Biochemist: The target is a CHAD domain-containing protein from Trichoderma. How does a nanobody grip a helical surface where acidic side chains, which favor water, lie among leucines and valines?

Target sequence: MSTQPTAAALTDRFSRAYAVLRQKRLVYLREASALQRQTEDPWLVSRGLREVAYELVRVSERLLHLRELMRDCRVDCGVLGEDMESLTLEIEDDFVRLMREAGEVSRGRGAGTQVHHFFWFYGHA

Starting nanobody: QVQLVESGGGLVQAGGSLRLSCAASGRTDDISAMGWFRQAQGKEREFVATILSVLGITYYTNSVKGRFTISRDDATNTVYLQMNSLKPEDTAIYYCAAKGRGNRGSITRPEGYNYWGQGTQVTVSS

Here is the predicted structure of the unmutated complex.
Amino acid sequence: MSTQPTAAALTDRFSRAYAVLRQKRLVYLREASALQRQTEDPWLVSRGLREVAYELVRVSERLLHLRELMRDCRVDCGVLGEDMESLTLEIEDDFVRLMREAGEVSRGRGAGTQVHHFFWFYGHA
Amino acid sequence: QVQLVESGGGLVQAGGSLRLSCAASGRTDDISAMGWFRQAQGKEREFVATILSVLGITYYTNSVKGRFTISRDDATNTVYLQMNSLKPEDTAIYYCAAKGRGNRGSITRPEGYNYWGQGTQVTVSS
Repeated sequence: MSTQPTAAALTDRFSRAYAVLRQKRLVYLREASALQRQTEDPWLVSRGLREVAYELVRVSERLLHLRELMRDCRVDCGVLGEDMESLTLEIEDDFVRLMREAGEVSRGRGAGTQVHHFFWFYGHA
Repeated sequence: QVQLVESGGGLVQAGGSLRLSCAASGRTDDISAMGWFRQAQGKEREFVATILSVLGITYYTNSVKGRFTISRDDATNTVYLQMNSLKPEDTAIYYCAAKGRGNRGSITRPEGYNYWGQGTQVTVSS
């Protein structure tokens, strides 16, 4: 039976989509931790960490798309919007940290990978 | 640790444009977002716009969407607020603000920001 979603039903669907994305971030962070426990080839670890960092960027892209869908549906973003903002900032912190750690692993001690730009365009290039 | 210097405020007629600038210096690698708040006479400081440091995602308060644009120049660690179609209601002191990476407060609330500029006056006459 065809139904038009209510605002409450749309909010629930968006909350579930957000929860999936939050869980994906946690899974990727566990993968990064597992890579860092390896004692083998530092180049393999470094590459793996960079790959995880870019997968996190893809999660942030899906969060942006979700925000746009919520806006298009005129759903009250309230608390969910704040949660999505917070998760996006956490992903940015994760990205910077993982890229720094990847650089440290490949250089031995690392000079500290300073991301000299304080922003990247949303989405990956 | 982080210092913010605003410029570009002034007096403008309704319908006009102004561009605010905010240059960040010091530990700019600690900044997760930069943005603008404004405070009209007798009112609380309110969120205007912010831009995230890594992904460049922008957020705007509803009353400025379509009229104001936030942008940044990575080479100079400077954030801009282009204000078009200005209204008398936009009259306020505009503050640049920067969020530290450890701050868990909302990007739309002053408590979410660690570093503040001194403010620049924008006055829109009818």

Structural biologist: All structures and outcomes here are predicted, and none is measured. Numbering runs sequentially along each chain, without an antibody scheme. Every swap is in the binder, and each trial is compared with the best design so far.

Biochemist: What about leucine in place of Val54? This CDR2 valine touches the target's Glu92 and Trp120, with a backbone hydrogen bond to Glu92.

Structural biologist: Computed binding goes down. No reliable pose emerges, so crowding by the longer side chain is only a guess.

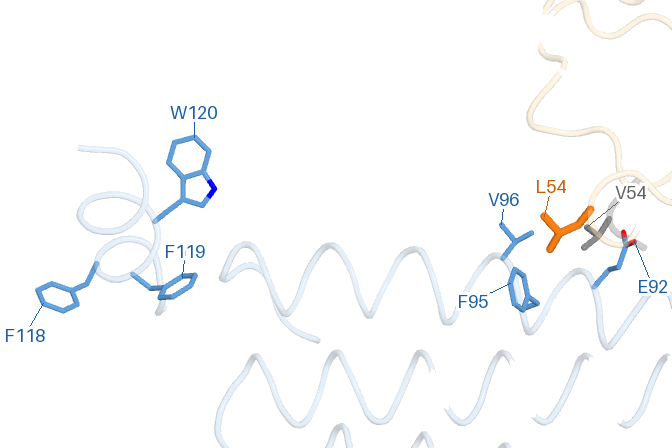
Leucine in place of Val54 near target Glu92, Phe95 and Trp120, with the old side chain gray, the new orange and target residues blue. Only one of the repeated predictions is pictured each time, with dashes for its possible hydrogen bonds; the discussion ignores those that don't recur across predictions.

Biochemist: And histidine in place of Leu52, with glycine in place of Ser53? The leucine lies against target Thr88, Leu89 and Glu92; the serine hydrogen-bonds to target Phe118's backbone.

Structural biologist: The pair is predicted to be damaging, and the binder's placement becomes uncertain. Lost nonpolar contact or a looser CDR2 could be responsible.

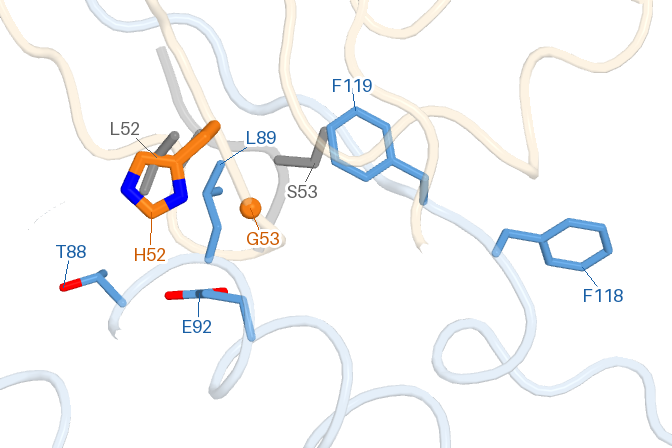
Histidine in place of Leu52 and glycine in place of Ser53, near target Leu89, Glu92 and Phe118.

Biochemist: Take leucine in place of both Gly56, which grazes target Glu92, and CDR3's Ile107, which rests on target Glu85.

Structural biologist: Computed binding goes up sharply, and both swaps are kept. Leu56 brushes target His124, while Leu107 stays on Glu85. The pose shifts: binder Arg101 gains a salt bridge to Glu92, and binder Arg104 settles against target Leu89 and Glu90. That repositioning may explain the gain.

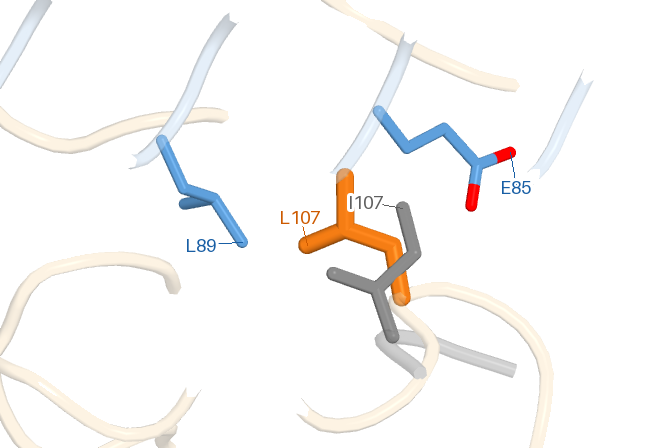
Leucine in place of Ile107, beside target Glu85 and Leu89.

Biochemist: What of leucine in place of Val54, now against target Glu92 and Phe95, plus tyrosine in place of Gly105, which skims target Leu89?

Structural biologist: Together they are predicted to be severely damaging. There is no dependable pose to inspect, though either larger residue might fit poorly.

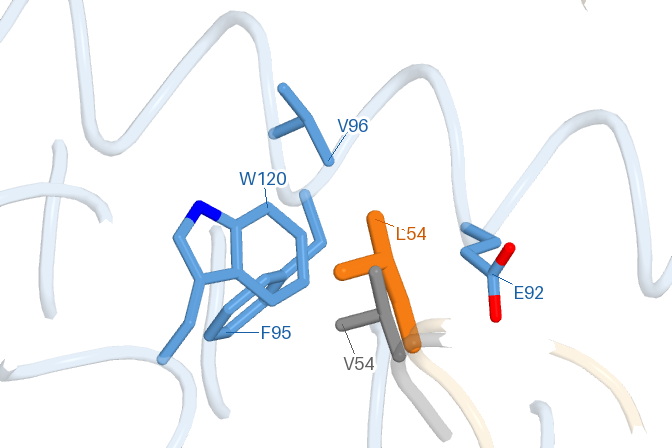
Leucine in place of Val54, overlaid on the earlier pose near target Glu92, Phe95 and Val96.

Biochemist: And aspartate in place of Glu111, a CDR3 residue without a steady target contact?

Structural biologist: It is predicted to be tolerated, with essentially no change, and is not kept. Aspartate preserves the charge and likewise finds no partner.

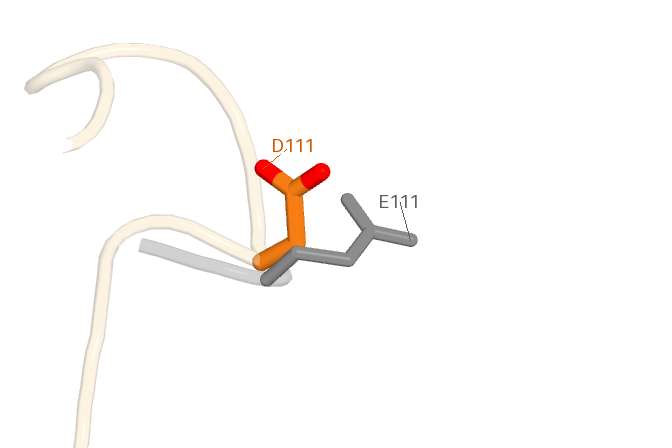
Aspartate in place of Glu111, with no target residue close enough to draw.

Biochemist: How about arginine in place of CDR1's Asp29, which has no steady partner, and glycine in place of Ser53, now just brushing target Glu92?

Structural biologist: Computed binding goes down. The pose shifts, with Arg29 grazing target His116 and Gly53 grazing target Glu92 and Phe119. These faint contacts explain little.

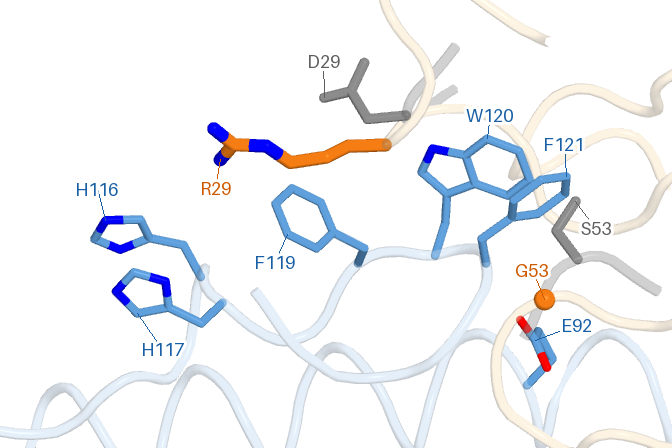
Glycine in place of Ser53 and arginine in place of Asp29, near target Glu92, His116 and Phe119.

Biochemist: What happens with glycine back in place of Leu56, which only skims target His124?

Structural biologist: The reversal is predicted to be damaging. Gly56 grazes target Glu92, and binder Arg101 loses its salt bridge to that residue. Position 56 may act indirectly, through loop shape.

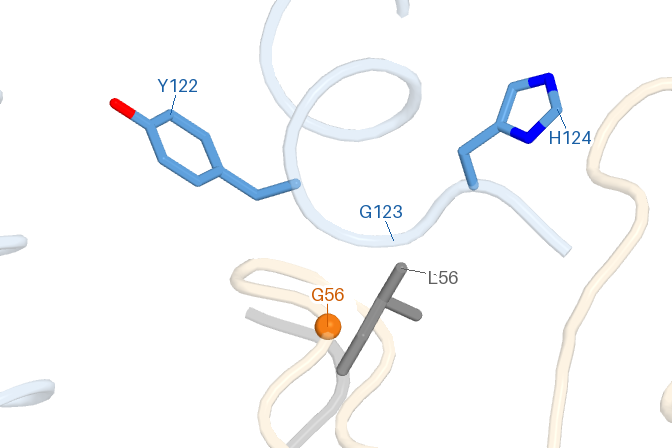
Glycine in place of Leu56, near target Tyr122, Gly123 and His124.

Biochemist: Consider leucine in place of Arg101 and asparagine in place of Arg104. Both CDR3 arginines form salt bridges with target Asp93, and Arg101 also with target Glu92.

Structural biologist: Computed binding goes down steeply, with no convincing pose. Neutral side chains cannot replace those ion pairs, which probably matters on this acidic helix.

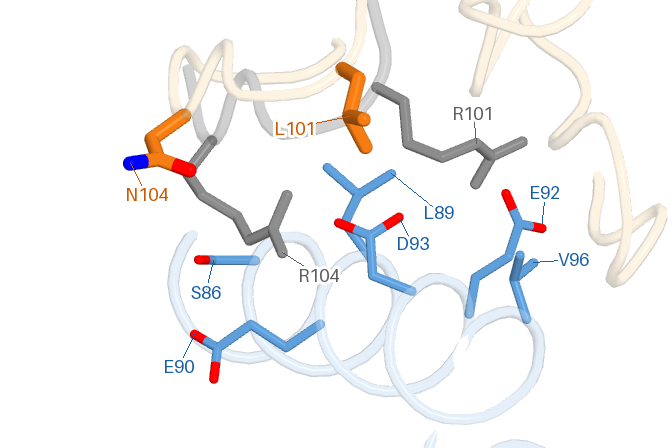
Leucine in place of Arg101 and asparagine in place of Arg104, overlaid on the earlier pose near target Glu92 and Asp93.

Biochemist: And arginine in place of Leu107, which leans on target Glu85?

Structural biologist: That is predicted to be very damaging, and the complex becomes uncertain. Despite the nearby acid, this position may need a compact nonpolar residue like leucine or isoleucine.

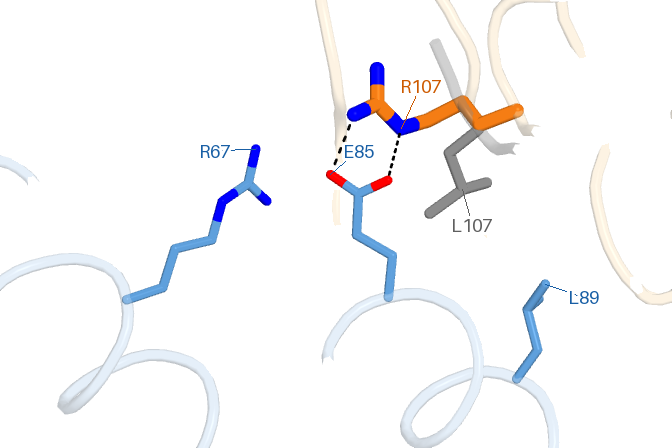
Arginine in place of Leu107, near target Arg67, Glu85 and Leu89.

Biochemist: What about leucine in place of Arg101 with tyrosine in place of Arg104, the same two partners of target Asp93?

Structural biologist: Computed binding goes down. Tyr104 lies across target Leu89, Glu90 and Asp93 and hydrogen-bonds to Ser86 and Asp93, but Leu101 hardly reaches the helix. The missing salt bridges are a plausible cause.

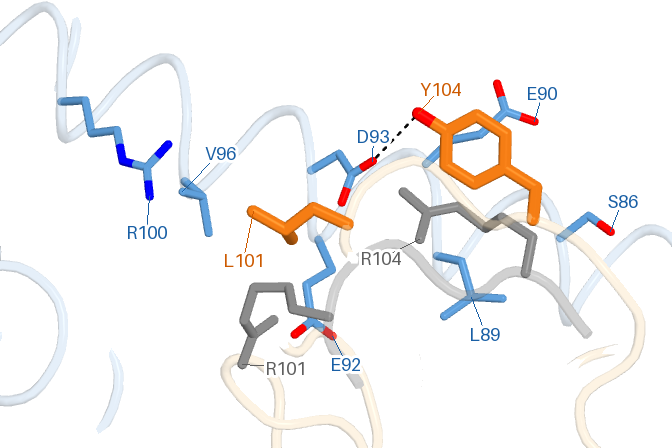
Tyrosine in place of Arg104 and leucine in place of Arg101, near target Ser86, Leu89 and Asp93.

Biochemist: Next is lysine in place of Leu56, by target His124, with aspartate in place of CDR3's Asn114, which has no steady contact.

Structural biologist: The pair is predicted to be advantageous and is carried forward. Neither new residue holds the target, but binder Leu55 now meets target Ile91, and binder Gly102 makes a backbone hydrogen bond to target Asp93. The benefit looks indirect and cannot be assigned to either swap.

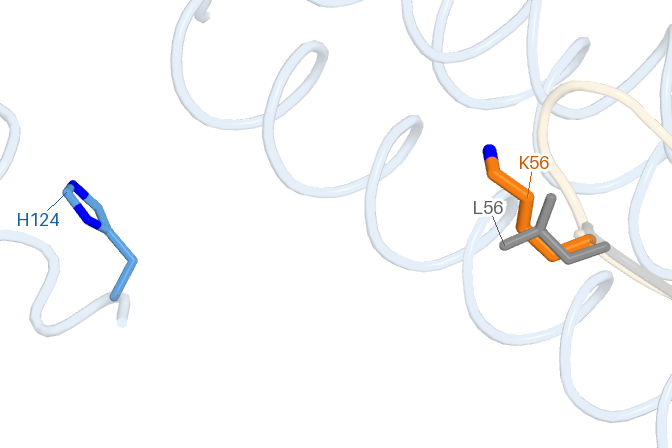
Lysine in place of Leu56, near target His124.

Biochemist: And tyrosine in place of Arg101, which contacts target Glu92, Asp93 and Val96, with lysine in place of Asn103, which grazes target Leu89?

Structural biologist: Computed binding goes down a long way, leaving no trustworthy pose. A positive charge two residues along apparently cannot stand in for the arginine, though the lysine may do its own harm.

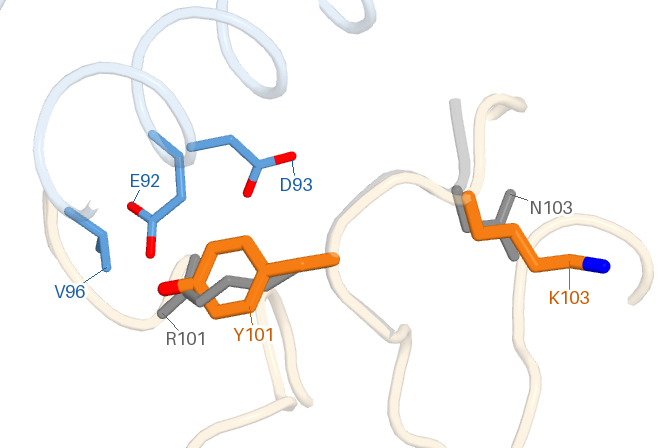
Tyrosine in place of Arg101 and lysine in place of Asn103, overlaid on the earlier pose near target Glu92, Asp93 and Val96.

Biochemist: What of glutamine in place of Gly102, with its backbone hydrogen bond to target Asp93?

Structural biologist: The swap is predicted to be damaging. That bond disappears, and neighboring Arg101 sits less snugly on target Glu92 and Asp93. Glycine may allow a turn that glutamine disfavors.

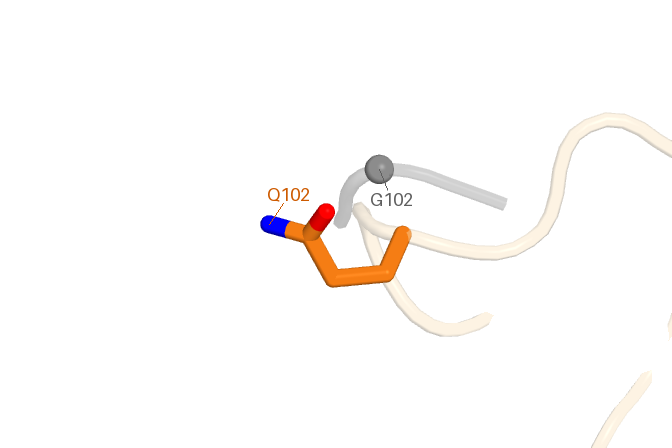
Glutamine in place of Gly102, with the old binder overlaid on the new pose and no target residue close enough to draw.

Biochemist: How about tyrosine in place of Arg104 alone? The arginine rests on target Leu89 and Glu90 and pairs with Asp93.

Structural biologist: Computed binding goes up, making this the best design so far. Tyr104 covers target Ser86, Leu89, Glu90 and Asp93, with a hydrogen bond to Asp93 and a backbone one to Ser86. Its broad ring and hydroxyl seem to outweigh the lost salt bridge, which points to Leu101 as the liability in the earlier pairing.

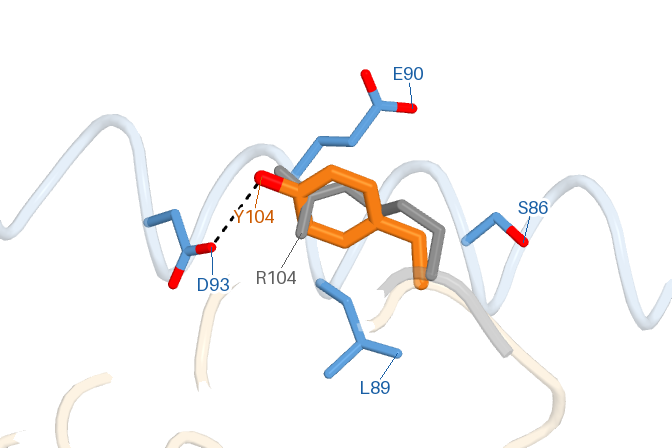
Tyrosine in place of Arg104, beside target Ser86, Leu89, Glu90 and Asp93.

Biochemist: Then glycine in place of Ser53, still grazing target Glu92, with leucine in place of CDR2's Tyr59, which lies against target Arg67?

Structural biologist: This is predicted to be highly damaging. Both contacts persist, but binder Leu52 comes away from Glu92. Glycine may loosen the loop, or leucine may cover the arginine less well than a ring does.

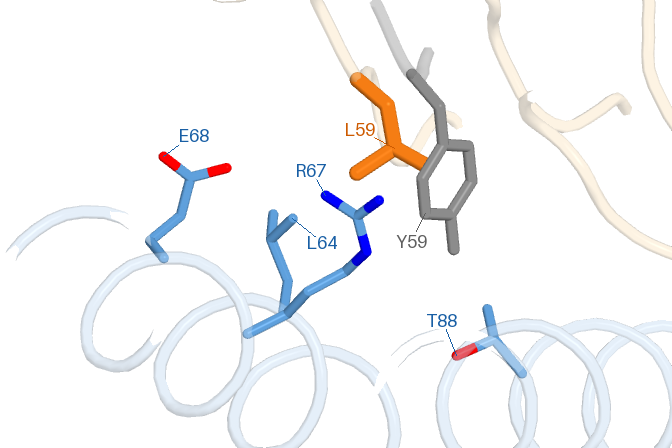
Leucine in place of Tyr59, near target Leu64, Arg67 and Glu68.

Biochemist: And alanine in place of CDR1's Ser32, with histidine in place of Gly105? Both old residues lightly touch target Leu89.

Structural biologist: Computed binding holds about level, and neither is kept. Both replacements still only brush the target, suggesting peripheral positions.

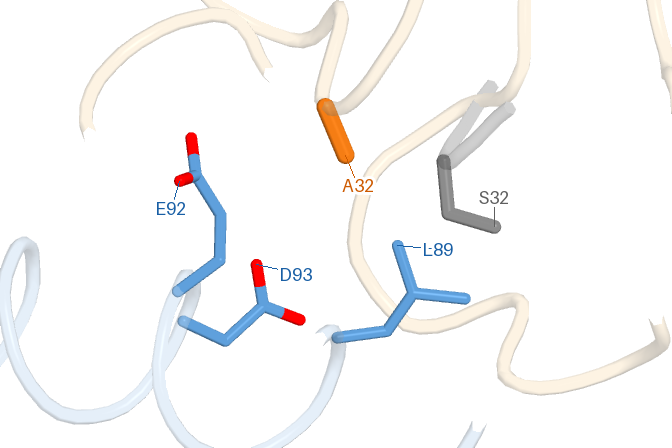
Alanine in place of Ser32, near target Leu89, Glu92 and Asp93.

Biochemist: Consider tyrosine in place of Leu55, which contacts target Ile91, Glu92 and Phe95, and methionine in place of Ile57, which contacts target Leu64.

Structural biologist: Computed binding goes down markedly. Tyr55 additionally reaches target Val57 and Ser60, and Met57 adds target Ser60 and Glu61. However, binder Val54 leaves target Val96, and binder Lys65 loses its salt bridge to target Glu68. The added reach may displace neighboring contacts.

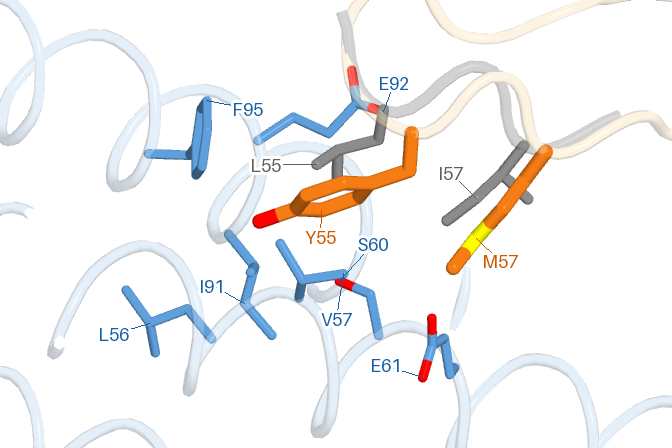
Tyrosine in place of Leu55 and methionine in place of Ile57, near target Ser60, Glu61, Ile91 and Phe95.

Biochemist: What about alanine in place of Leu52, now on target Leu89 and Glu92, with histidine in place of Tyr104, which spans target Ser86 to Asp93?

Structural biologist: The combination is predicted to be severely damaging. Ala52 scarcely reaches Glu92, while His104 keeps both hydrogen bonds but covers less helix. Lost packing at either position could account for it.

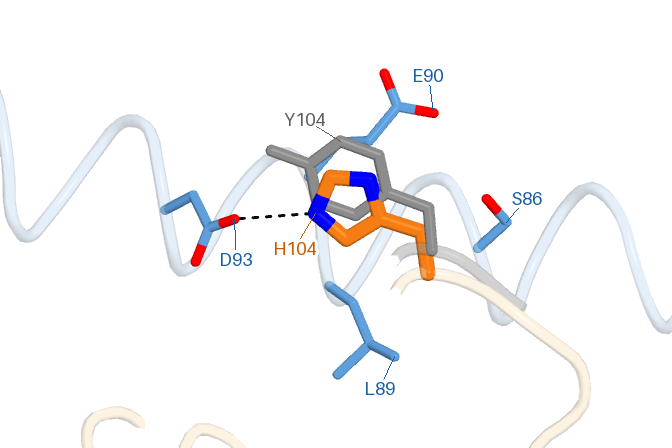
Histidine in place of Tyr104, near target Ser86, Leu89, Glu90 and Asp93.

Biochemist: Which design is best overall?

Structural biologist: The one carrying Lys56, Tyr104, Leu107 and Asp114, whose computed binding is far above the start's.

Final sequence: QVQLVESGGGLVQAGGSLRLSCAASGRTDDISAMGWFRQAQGKEREFVATILSVLKITYYTNSVKGRFTISRDDATNTVYLQMNSLKPEDTAIYYCAAKGRGNYGSLTRPEGYDYWGQGTQVTVSS

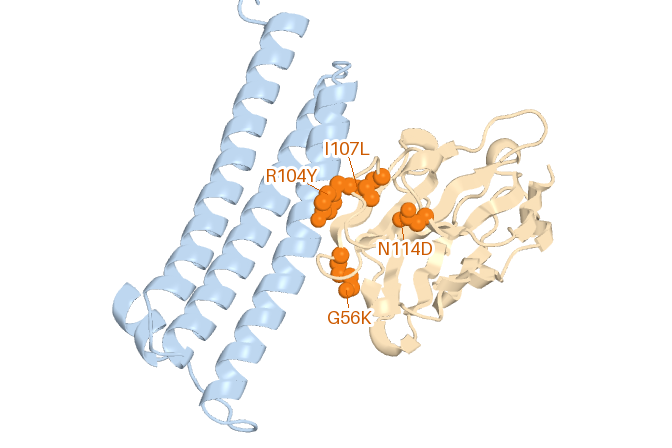
The final complex, with the target pale blue, the binder pale orange and side chains that differ from the start as orange spheres.

Biochemist: So what does this target want from a binder?

Structural biologist: The predictions favor CDR3 lying along the acidic helix: arginine at 101 for target Glu92 and Asp93, glycine at 102, tyrosine at 104 across target Ser86 to Asp93, and leucine at 107 against target Glu85 and Leu89. In CDR2 they favor retaining aliphatic Leu52, Val54, Leu55 and Ile57, plus Tyr59 against target Arg67, though most of that evidence comes from paired swaps. They argue against removing Arg101, enlarging Val54, putting arginine at 107, or using glycine at 56 and possibly 53.